# Side-chain edits in a minibinder against YvdT

The target is the putative HTH-type transcriptional regulator YvdT from Ruminiclostridium.

Target sequence: MPKNLTNVKEDILAVTRQMIKETGYSELNIRNIAARCGVATGTVYNYYSSKNQIIAEILLNEWNLMLRRVDQSTRHSAPRIDKLKIIYDELNNFMINVHGKWFQTHPVENTEEMNVSKLNEKRKLLRNQISEKVLALVQPAAEKKQHSREAVDISDIIAHVLISYSNEEAEFSRLKPALAALLEQLADASI

Starting binder: MEALVRQNEKELKEDLARVEEAQKARAGSEADKEAVRRLMQTLLNLVREIPARGFHRFVIRISQ

Computed backbone of the complex, before any changes:
């Protein structure tokens, strides 16, 4: 069974990941990706307009895998502060890998003018995904009621803080006293 | 990059304002509400000088 005929998009992504590991981002181009997939260059262009679009999807897939690791790692019984640390550690490891191992350089790509509104939409989407993980810790939903507005807003702040601290010269230990105290205040006052 | 960093700071200020407004609707002692506000302000102070460059760089990369 010819594997290139069953899932061209998955082949493009898998081949591109392997090529990055072998020769790095700077050697990557659409023609070489197509050749390795066994398809015409035009076939790759049917799915992606640039190598940067292929990379973007790979990175989003890695982000989603990180979110799944958070879900899996926080299912067990553990103190809520330890679960917040798990979220932070996964975010931190993800950012280090994306900027260090995947690209070997830290400079932002030389890009044309980018739509700020579109960037803000993506930023809010990603932040909200983290905020939802935090919200489950701040106010576990044992009932059919909606979460309180205060819990949602506090979870947004905690998510913002965890994201801001990731891949910076800052450690979770500096956040921990305030986060732990906050979690205790919410458990004591909230019902 | 600079636009995202500026938006980040604006959102932190908006986040705190939303918590304060939500607390007005919540029953509970003023001491408890003040403790939450103080802890939130402590968290915001700890990150005020951190521009979240790693996250913003990632956002830029996935937006191409």
């Amino acid at each position: 069974m010819p594997k290139n005929l069953t899932n061209v998009k998955e082949d493009i992504l898998a081949v591109t990941r392997q090529m990055i590991k072998e020769t790095g981002y700077s050697e990557l181009n659409i023609r070489n990706i197509a050749a390795r997939c066994g398809v015409a260059t035009g076939t790759v262009y049917n799915y992606y307009s640039s190598k940067n679009q292929i990379i973007a999807e790979i990175l989003l897939n890695e982000w989603n895998l990180m979110l799944r690791r958070v879900d899996q790692s926080t299912r067990h019984s553990a103190p809520r502060i330890d679960k917040l640390k798990i979220i932070y550690d996964e975010l931190n490891n993800f950012m280090i890998n994306v900027h260090g191992k995947w690209f070997q350089t830290h400079p932002v790509e030389n890009t044309e003018e980018m739509n700020v509104s579109k960037l803000n939409e993506k930023r809010k989407l990603l932040r909200n995904q983290i905020s939802e993980k935090v919200l489950a810790l701040v106010q576990p939903a044992a009932e059919k009621k909606q979460h309180s507005r205060e819990a949602v807003d506090i979870s947004d702040i905690i998510a913002h803080v965890l994201i801001s601290y990731s891949n910076e010269e800052a450690e979770f230990s500096r956040l921990k006293p305030a986060l732990a105290a906050l979690l205790e205040q919410l458990a004591d006052a909230s019902i | 990059m600079e636009a995202l960093v500026r938006q980040n700071e604006k959102e932190l200020k908006e986040d705190l304002a939303r918590v304060e407004e939500a607390q007005k609707a919540r029953a509970g002692s003023e001491a408890d509400k003040e403790a939450v506000r103080r802890l939130m302000q402590t968290l915001l102070n700890l990150v005020r000088e951190i521009p979240a460059r790693g996250f913003h760089r990632f956002v830029i990369r996935i937006s191409q």

All structures and outcomes here are computed predictions, not measurements of binding.

## Contacts near the target's Glu150 and Tyr165

The first variant carries Arg26Val in binder helix 1, where the arginine forms a salt bridge with the target's Glu150. It is level with the parent, the starting design, by the score. Valine only grazes Glu150, while the binder's Gln23 settles against that residue. The salt bridge appears dispensable.

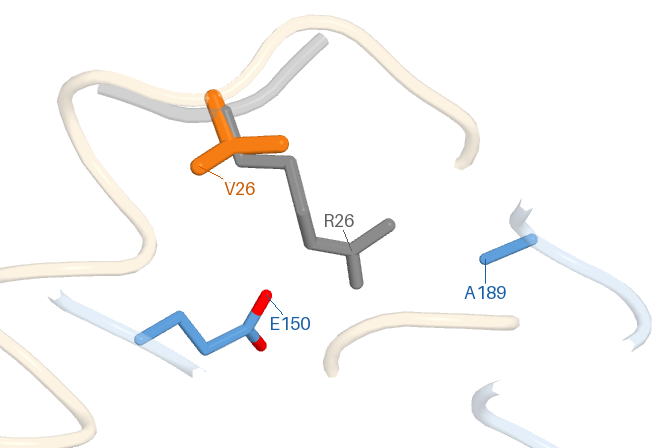
Arg26Val beside the target's Glu150 and Ala189, with the old side chain in gray, the new one in orange and target residues in blue. Here and below, any dashes link polar atoms that lie close in one sampled model; the text goes by what most predictions agree on, which may be fewer bonds.

Leu46Asp changes a helix 2 residue whose backbone hydrogen-bonds to the target's Tyr165. The predicted effect is negative, and the edit is dropped. Aspartate hydrogen-bonds to Tyr165 and forms a salt bridge with the target's Arg174. These bonds may not repay the cost of stripping water from a charged group placed against an aromatic ring.

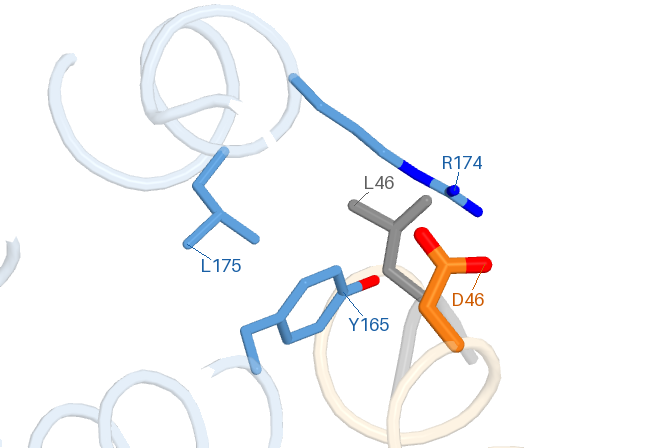
Leu46Asp with the target's Tyr165, Arg174 and Leu175.

## The near end of binder helix 3

Phe55Tyr adds a hydroxyl to a ring that lies against the target's Met95, Arg123, Leu126 and Ile163. By the model, the variant is about as likely to bind as the parent. Tyrosine keeps those neighbors and hydrogen-bonds to the target backbone at Arg123 and Arg127. Backbone bonds from binder residues 53 and 54 disappear, possibly offsetting the gain.

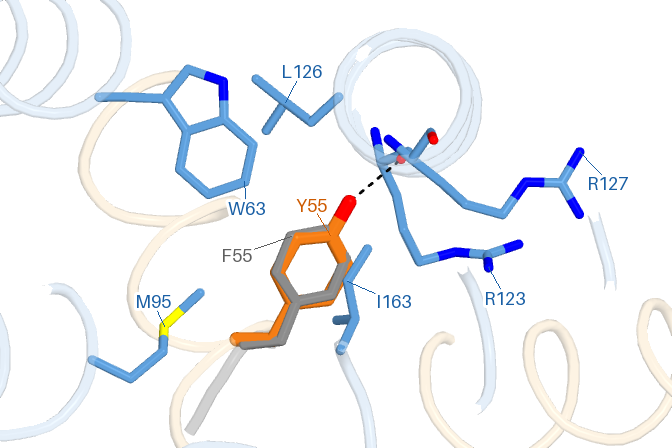
Phe55Tyr among the target's Trp63, Met95, Arg123, Leu126, Arg127 and Ile163.

Arg57Gln replaces a side chain resting on the target's His99 and Val108. The predicted effect is neutral. Glutamine lies against the target's Pro107 and Val108 and hydrogen-bonds to the Val108 backbone, so a positive charge seems unnecessary here.

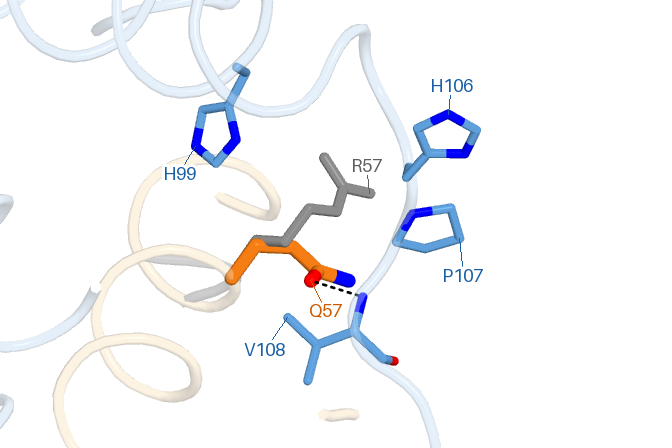
Arg57Gln near the target's His99, His106, Pro107 and Val108.

Phe58Arg alters a ring surrounded by the target's Leu59, Trp63, Phe94, Met95 and Leu126. This variant is inferior by the score, and the parent stands. Arginine leaves that pocket and merely brushes the target's Glu168, while binder residues 52 to 54 lose contacts too. The nonpolar pocket probably cannot accommodate a charge, and the neighboring segment seems to depend on the ring as an anchor.

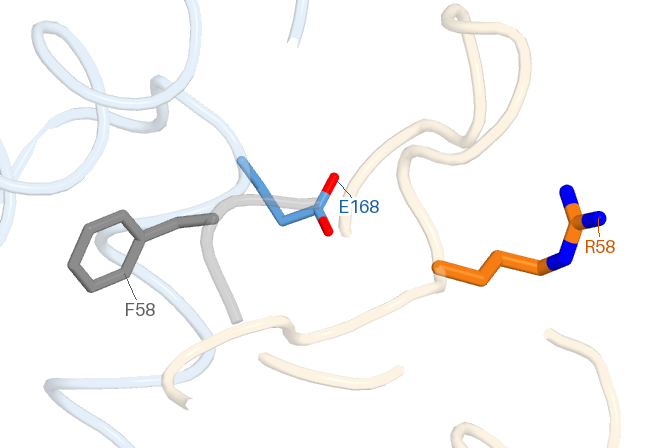
Phe58Arg near the target's Glu168, with the old binder superimposed on the new pose.

## Peripheral positions on the three helices

Asp32Asn removes a charge from a helix 2 position that has no persistent contact with the target. The score does not separate it from the parent. Asparagine hydrogen-bonds to both the side chain and backbone of the target's Gln185, but such bonds may gain little where water can supply the same.

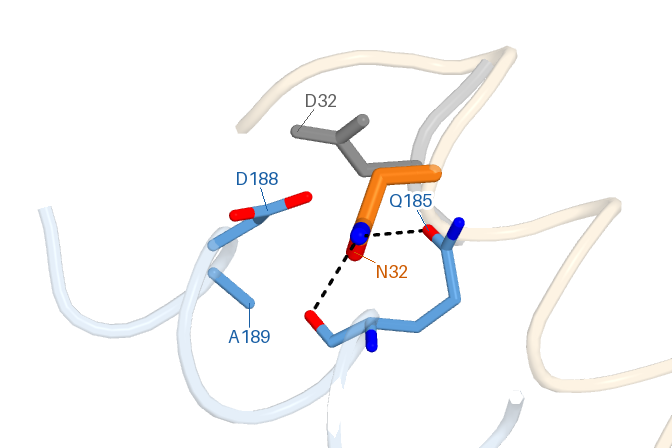
Asp32Asn near the target's Gln185, Asp188 and Ala189.

Leu16Tyr enlarges a helix 1 residue that just reaches the target's Ile157. The model finds binding neither more nor less likely. Tyrosine makes no lasting contact with the target, so its extra bulk apparently goes unused.

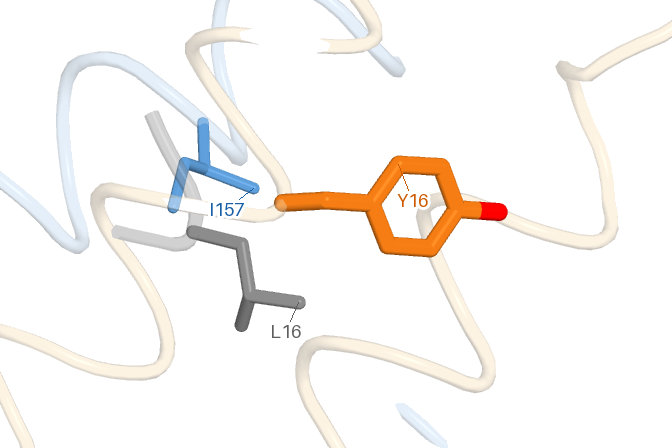
Leu16Tyr and the target's Ile157.

Arg57Glu reverses the charge beside the target's His99 and Val108. The variant ties with the parent by the score. Glutamate keeps only the Val108 contact, and tolerance of either charge suggests that electrostatics matter little at this site.

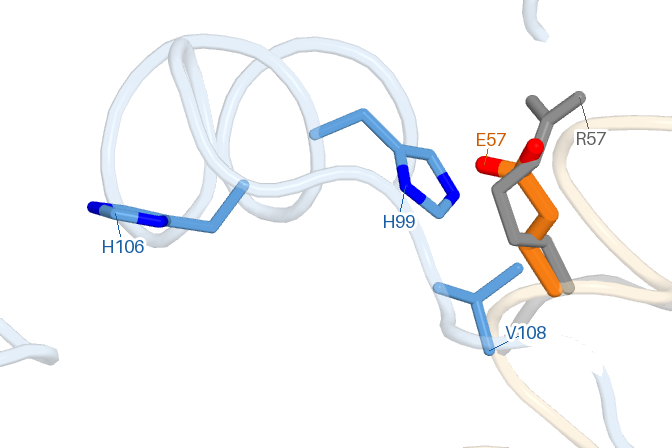
Arg57Glu near the target's His99, His106 and Val108.

Arg57His puts a small ring in place of the same arginine, next to the target's His99 and Val108. No clear predicted effect follows. Histidine also touches Val108 alone, consistent with a position that asks little of its side chain. The starting design remains the parent.

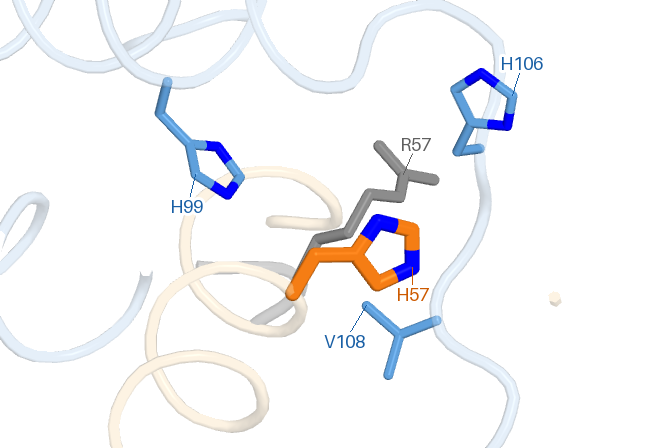
Arg57His near the target's His99, His106 and Val108.

## Contacts around the target's Tyr165, Ile157 and Leu60

Leu46Ile changes the branching of the residue whose backbone bonds to the target's Tyr165. By the score, the two designs are comparable. Isoleucine nestles against the target's Tyr165 and Leu175. Set beside the aspartate result, this suggests that the site prefers a nonpolar side chain without demanding one exact shape.

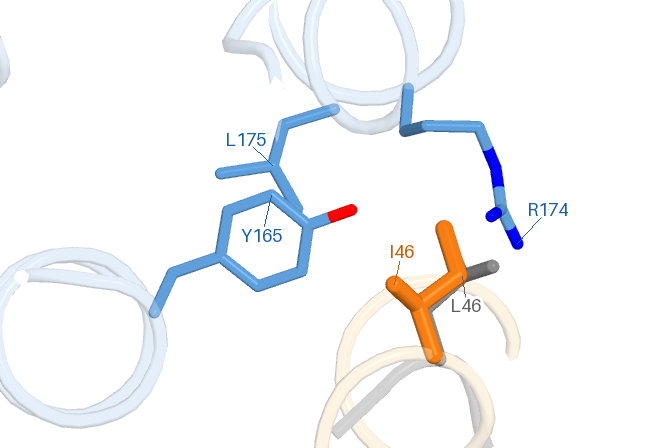
Leu46Ile with the target's Tyr165, Arg174 and Leu175.

Asp15Phe replaces a helix 1 residue that forms a salt bridge with the target's Arg127 and touches its Ile157. The predicted likelihood of binding is essentially unchanged. The ring spreads over the target's Arg127, Asp156 and Ile157, plausibly trading the ion pair for packing of similar worth.

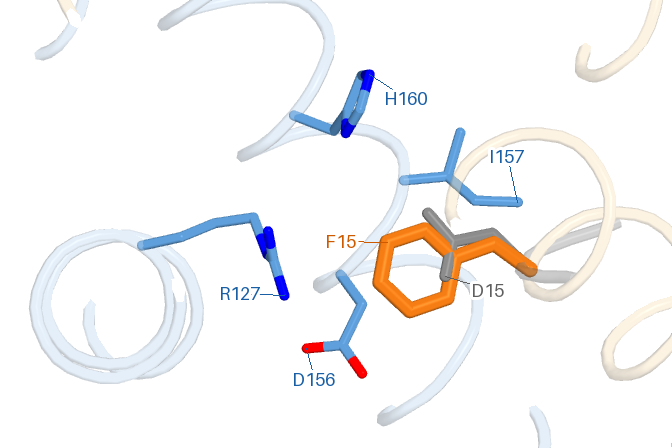
Asp15Phe with the target's Arg127, Asp156, Ile157 and His160.

Leu16Phe revisits the leucine in marginal contact with the target's Ile157. The variant is neither superior nor inferior by the score. Phenylalanine meets Ile157 more fully, but the binder's Asp15 loses that residue and its Asn8 loses the target's His160. Contacts seem to be redistributed with no net benefit.

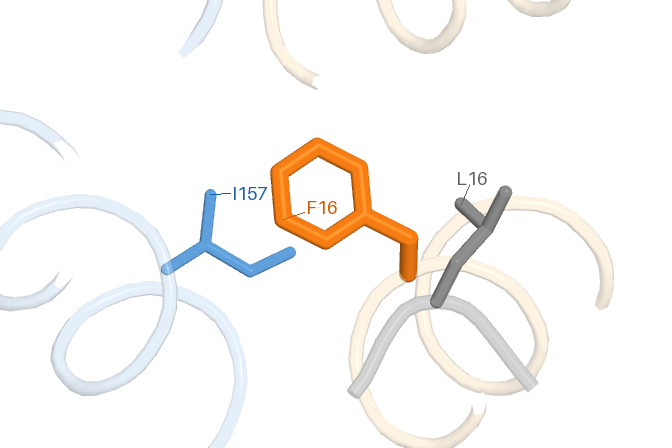
Leu16Phe and the target's Ile157.

Ile62Leu edits a helix 3 residue set against the target's Leu59, Leu60, Lys122 and Leu126. Its predicted effect is negligible. Leucine keeps these partners and adds the target's Ala56, so either isomer appears to fill the site adequately. None of these edits is carried forward.

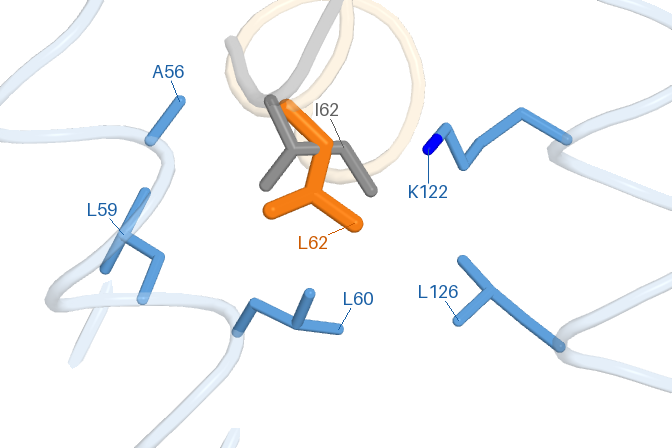
Ile62Leu among the target's Ala56, Leu59, Leu60, Lys122 and Leu126.

## The target's C-terminal helix and Val108 loop

Val36Ile adds a carbon to a helix 2 residue that only skims the target's Gln185. The variant is superior by the score and becomes the parent. Isoleucine lies against the target's Gln185 and Leu186. Farther away, the binder's Ile60 gains the target's Thr111, and its Gln64 bonds to the backbone of the target's Glu109. The longer side chain probably closes a gap while preserving nonpolar character.

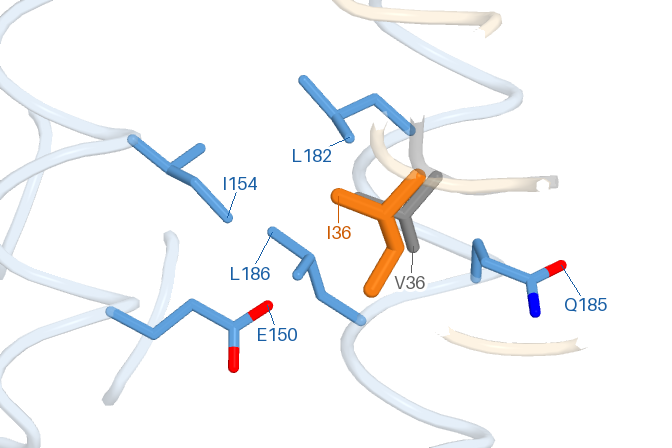
Val36Ile with the target's Glu150, Ile154, Leu182, Gln185 and Leu186.

Arg57Gln is next applied to the Ile36 parent, in which the arginine rests on the target's His99. By the model, it makes no appreciable difference, and it is not retained. Glutamine contacts the target's Val108 instead, again suggesting that the position is permissive.

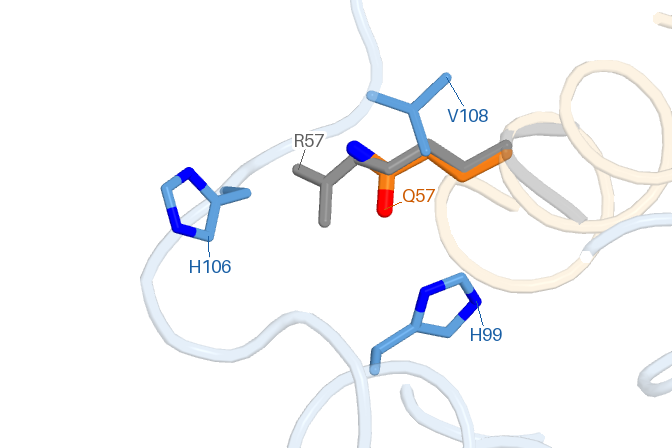
Arg57Gln on the Ile36 parent, near the target's His99, His106 and Val108.

Leu43Phe enlarges a helix 2 residue that touches the target's Val161, Ala178 and Leu179 in this parent. The model rates the variant more likely to bind, and the edit is kept alongside Ile36. The ring retains those contacts and extends to the target's Ile157 and Leu182. It likely fills a hydrophobic groove between two target helices that leucine occupies only in part.

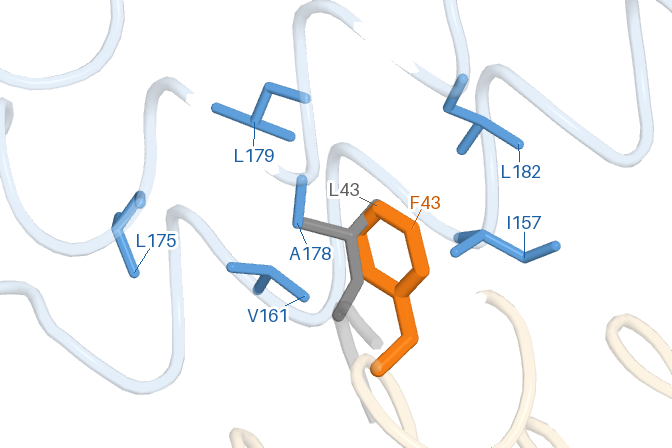
Leu43Phe among the target's Ile157, Val161, Leu175, Ala178, Leu179 and Leu182.

Arg26Gln, made on the parent with Ile36 and Phe43, replaces the arginine paired with the target's Glu150. The predicted effect is neutral, so arginine stays. Glutamine forms no stable contact with the target, which supports the inference from valine that this salt bridge contributes little.

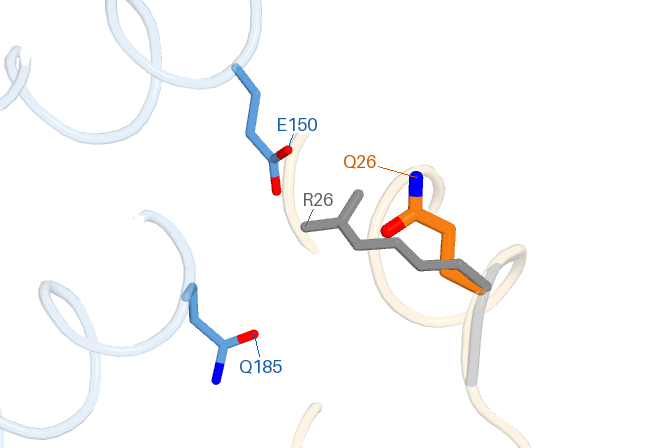
Arg26Gln near the target's Glu150 and Gln185.

## The interface as a whole

The best design overall combines Val36Ile and Leu43Phe. It is far superior to the starting design by the score, and its interface is predicted with confidence.

Final binder: MEALVRQNEKELKEDLARVEEAQKARAGSEADKEAIRRLMQTFLNLVREIPARGFHRFVIRISQ

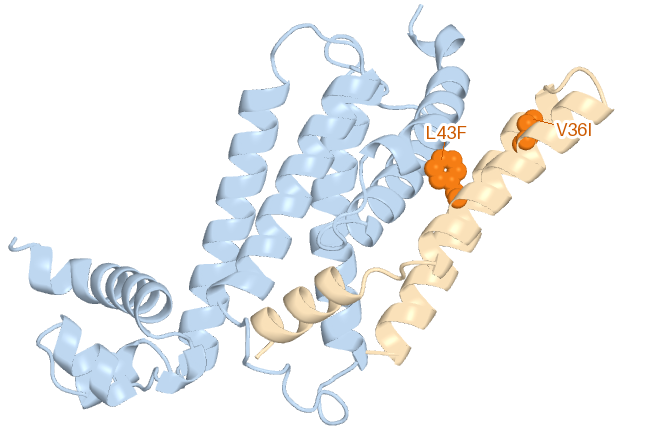
The final complex, with the target in pale blue, the binder in pale orange and the side chains that differ from the start as orange spheres.

The predictions favor a binder that fills the target's nonpolar hollows. On helix 2, they favor phenylalanine at position 43, in the groove lined by the target's Ile157, Val161, Ala178, Leu179 and Leu182. Isoleucine is preferred to valine at 36, near the target's Gln185 and Leu186, although it is not among the main contacts in the final model. Position 46 suits leucine or isoleucine against the target's Tyr165.

On helix 3, the predictions favor keeping Phe58 in the pocket around the target's Trp63, Phe94 and Met95. Position 55 accepts phenylalanine or tyrosine, and 62 accepts isoleucine or leucine. The binder's Leu12, Val19, Leu39 and Val47 also supply nonpolar contacts in the final model, but their importance is untested.

Binder positions 15, 16, 26, 32 and 57 tolerate the edits tried, and added hydrogen bonds at the margins bring no clear predicted gain. What the predictions disfavor is charge in place of nonpolar contact: arginine at 58, or aspartate at 46, even though the latter forms a salt bridge.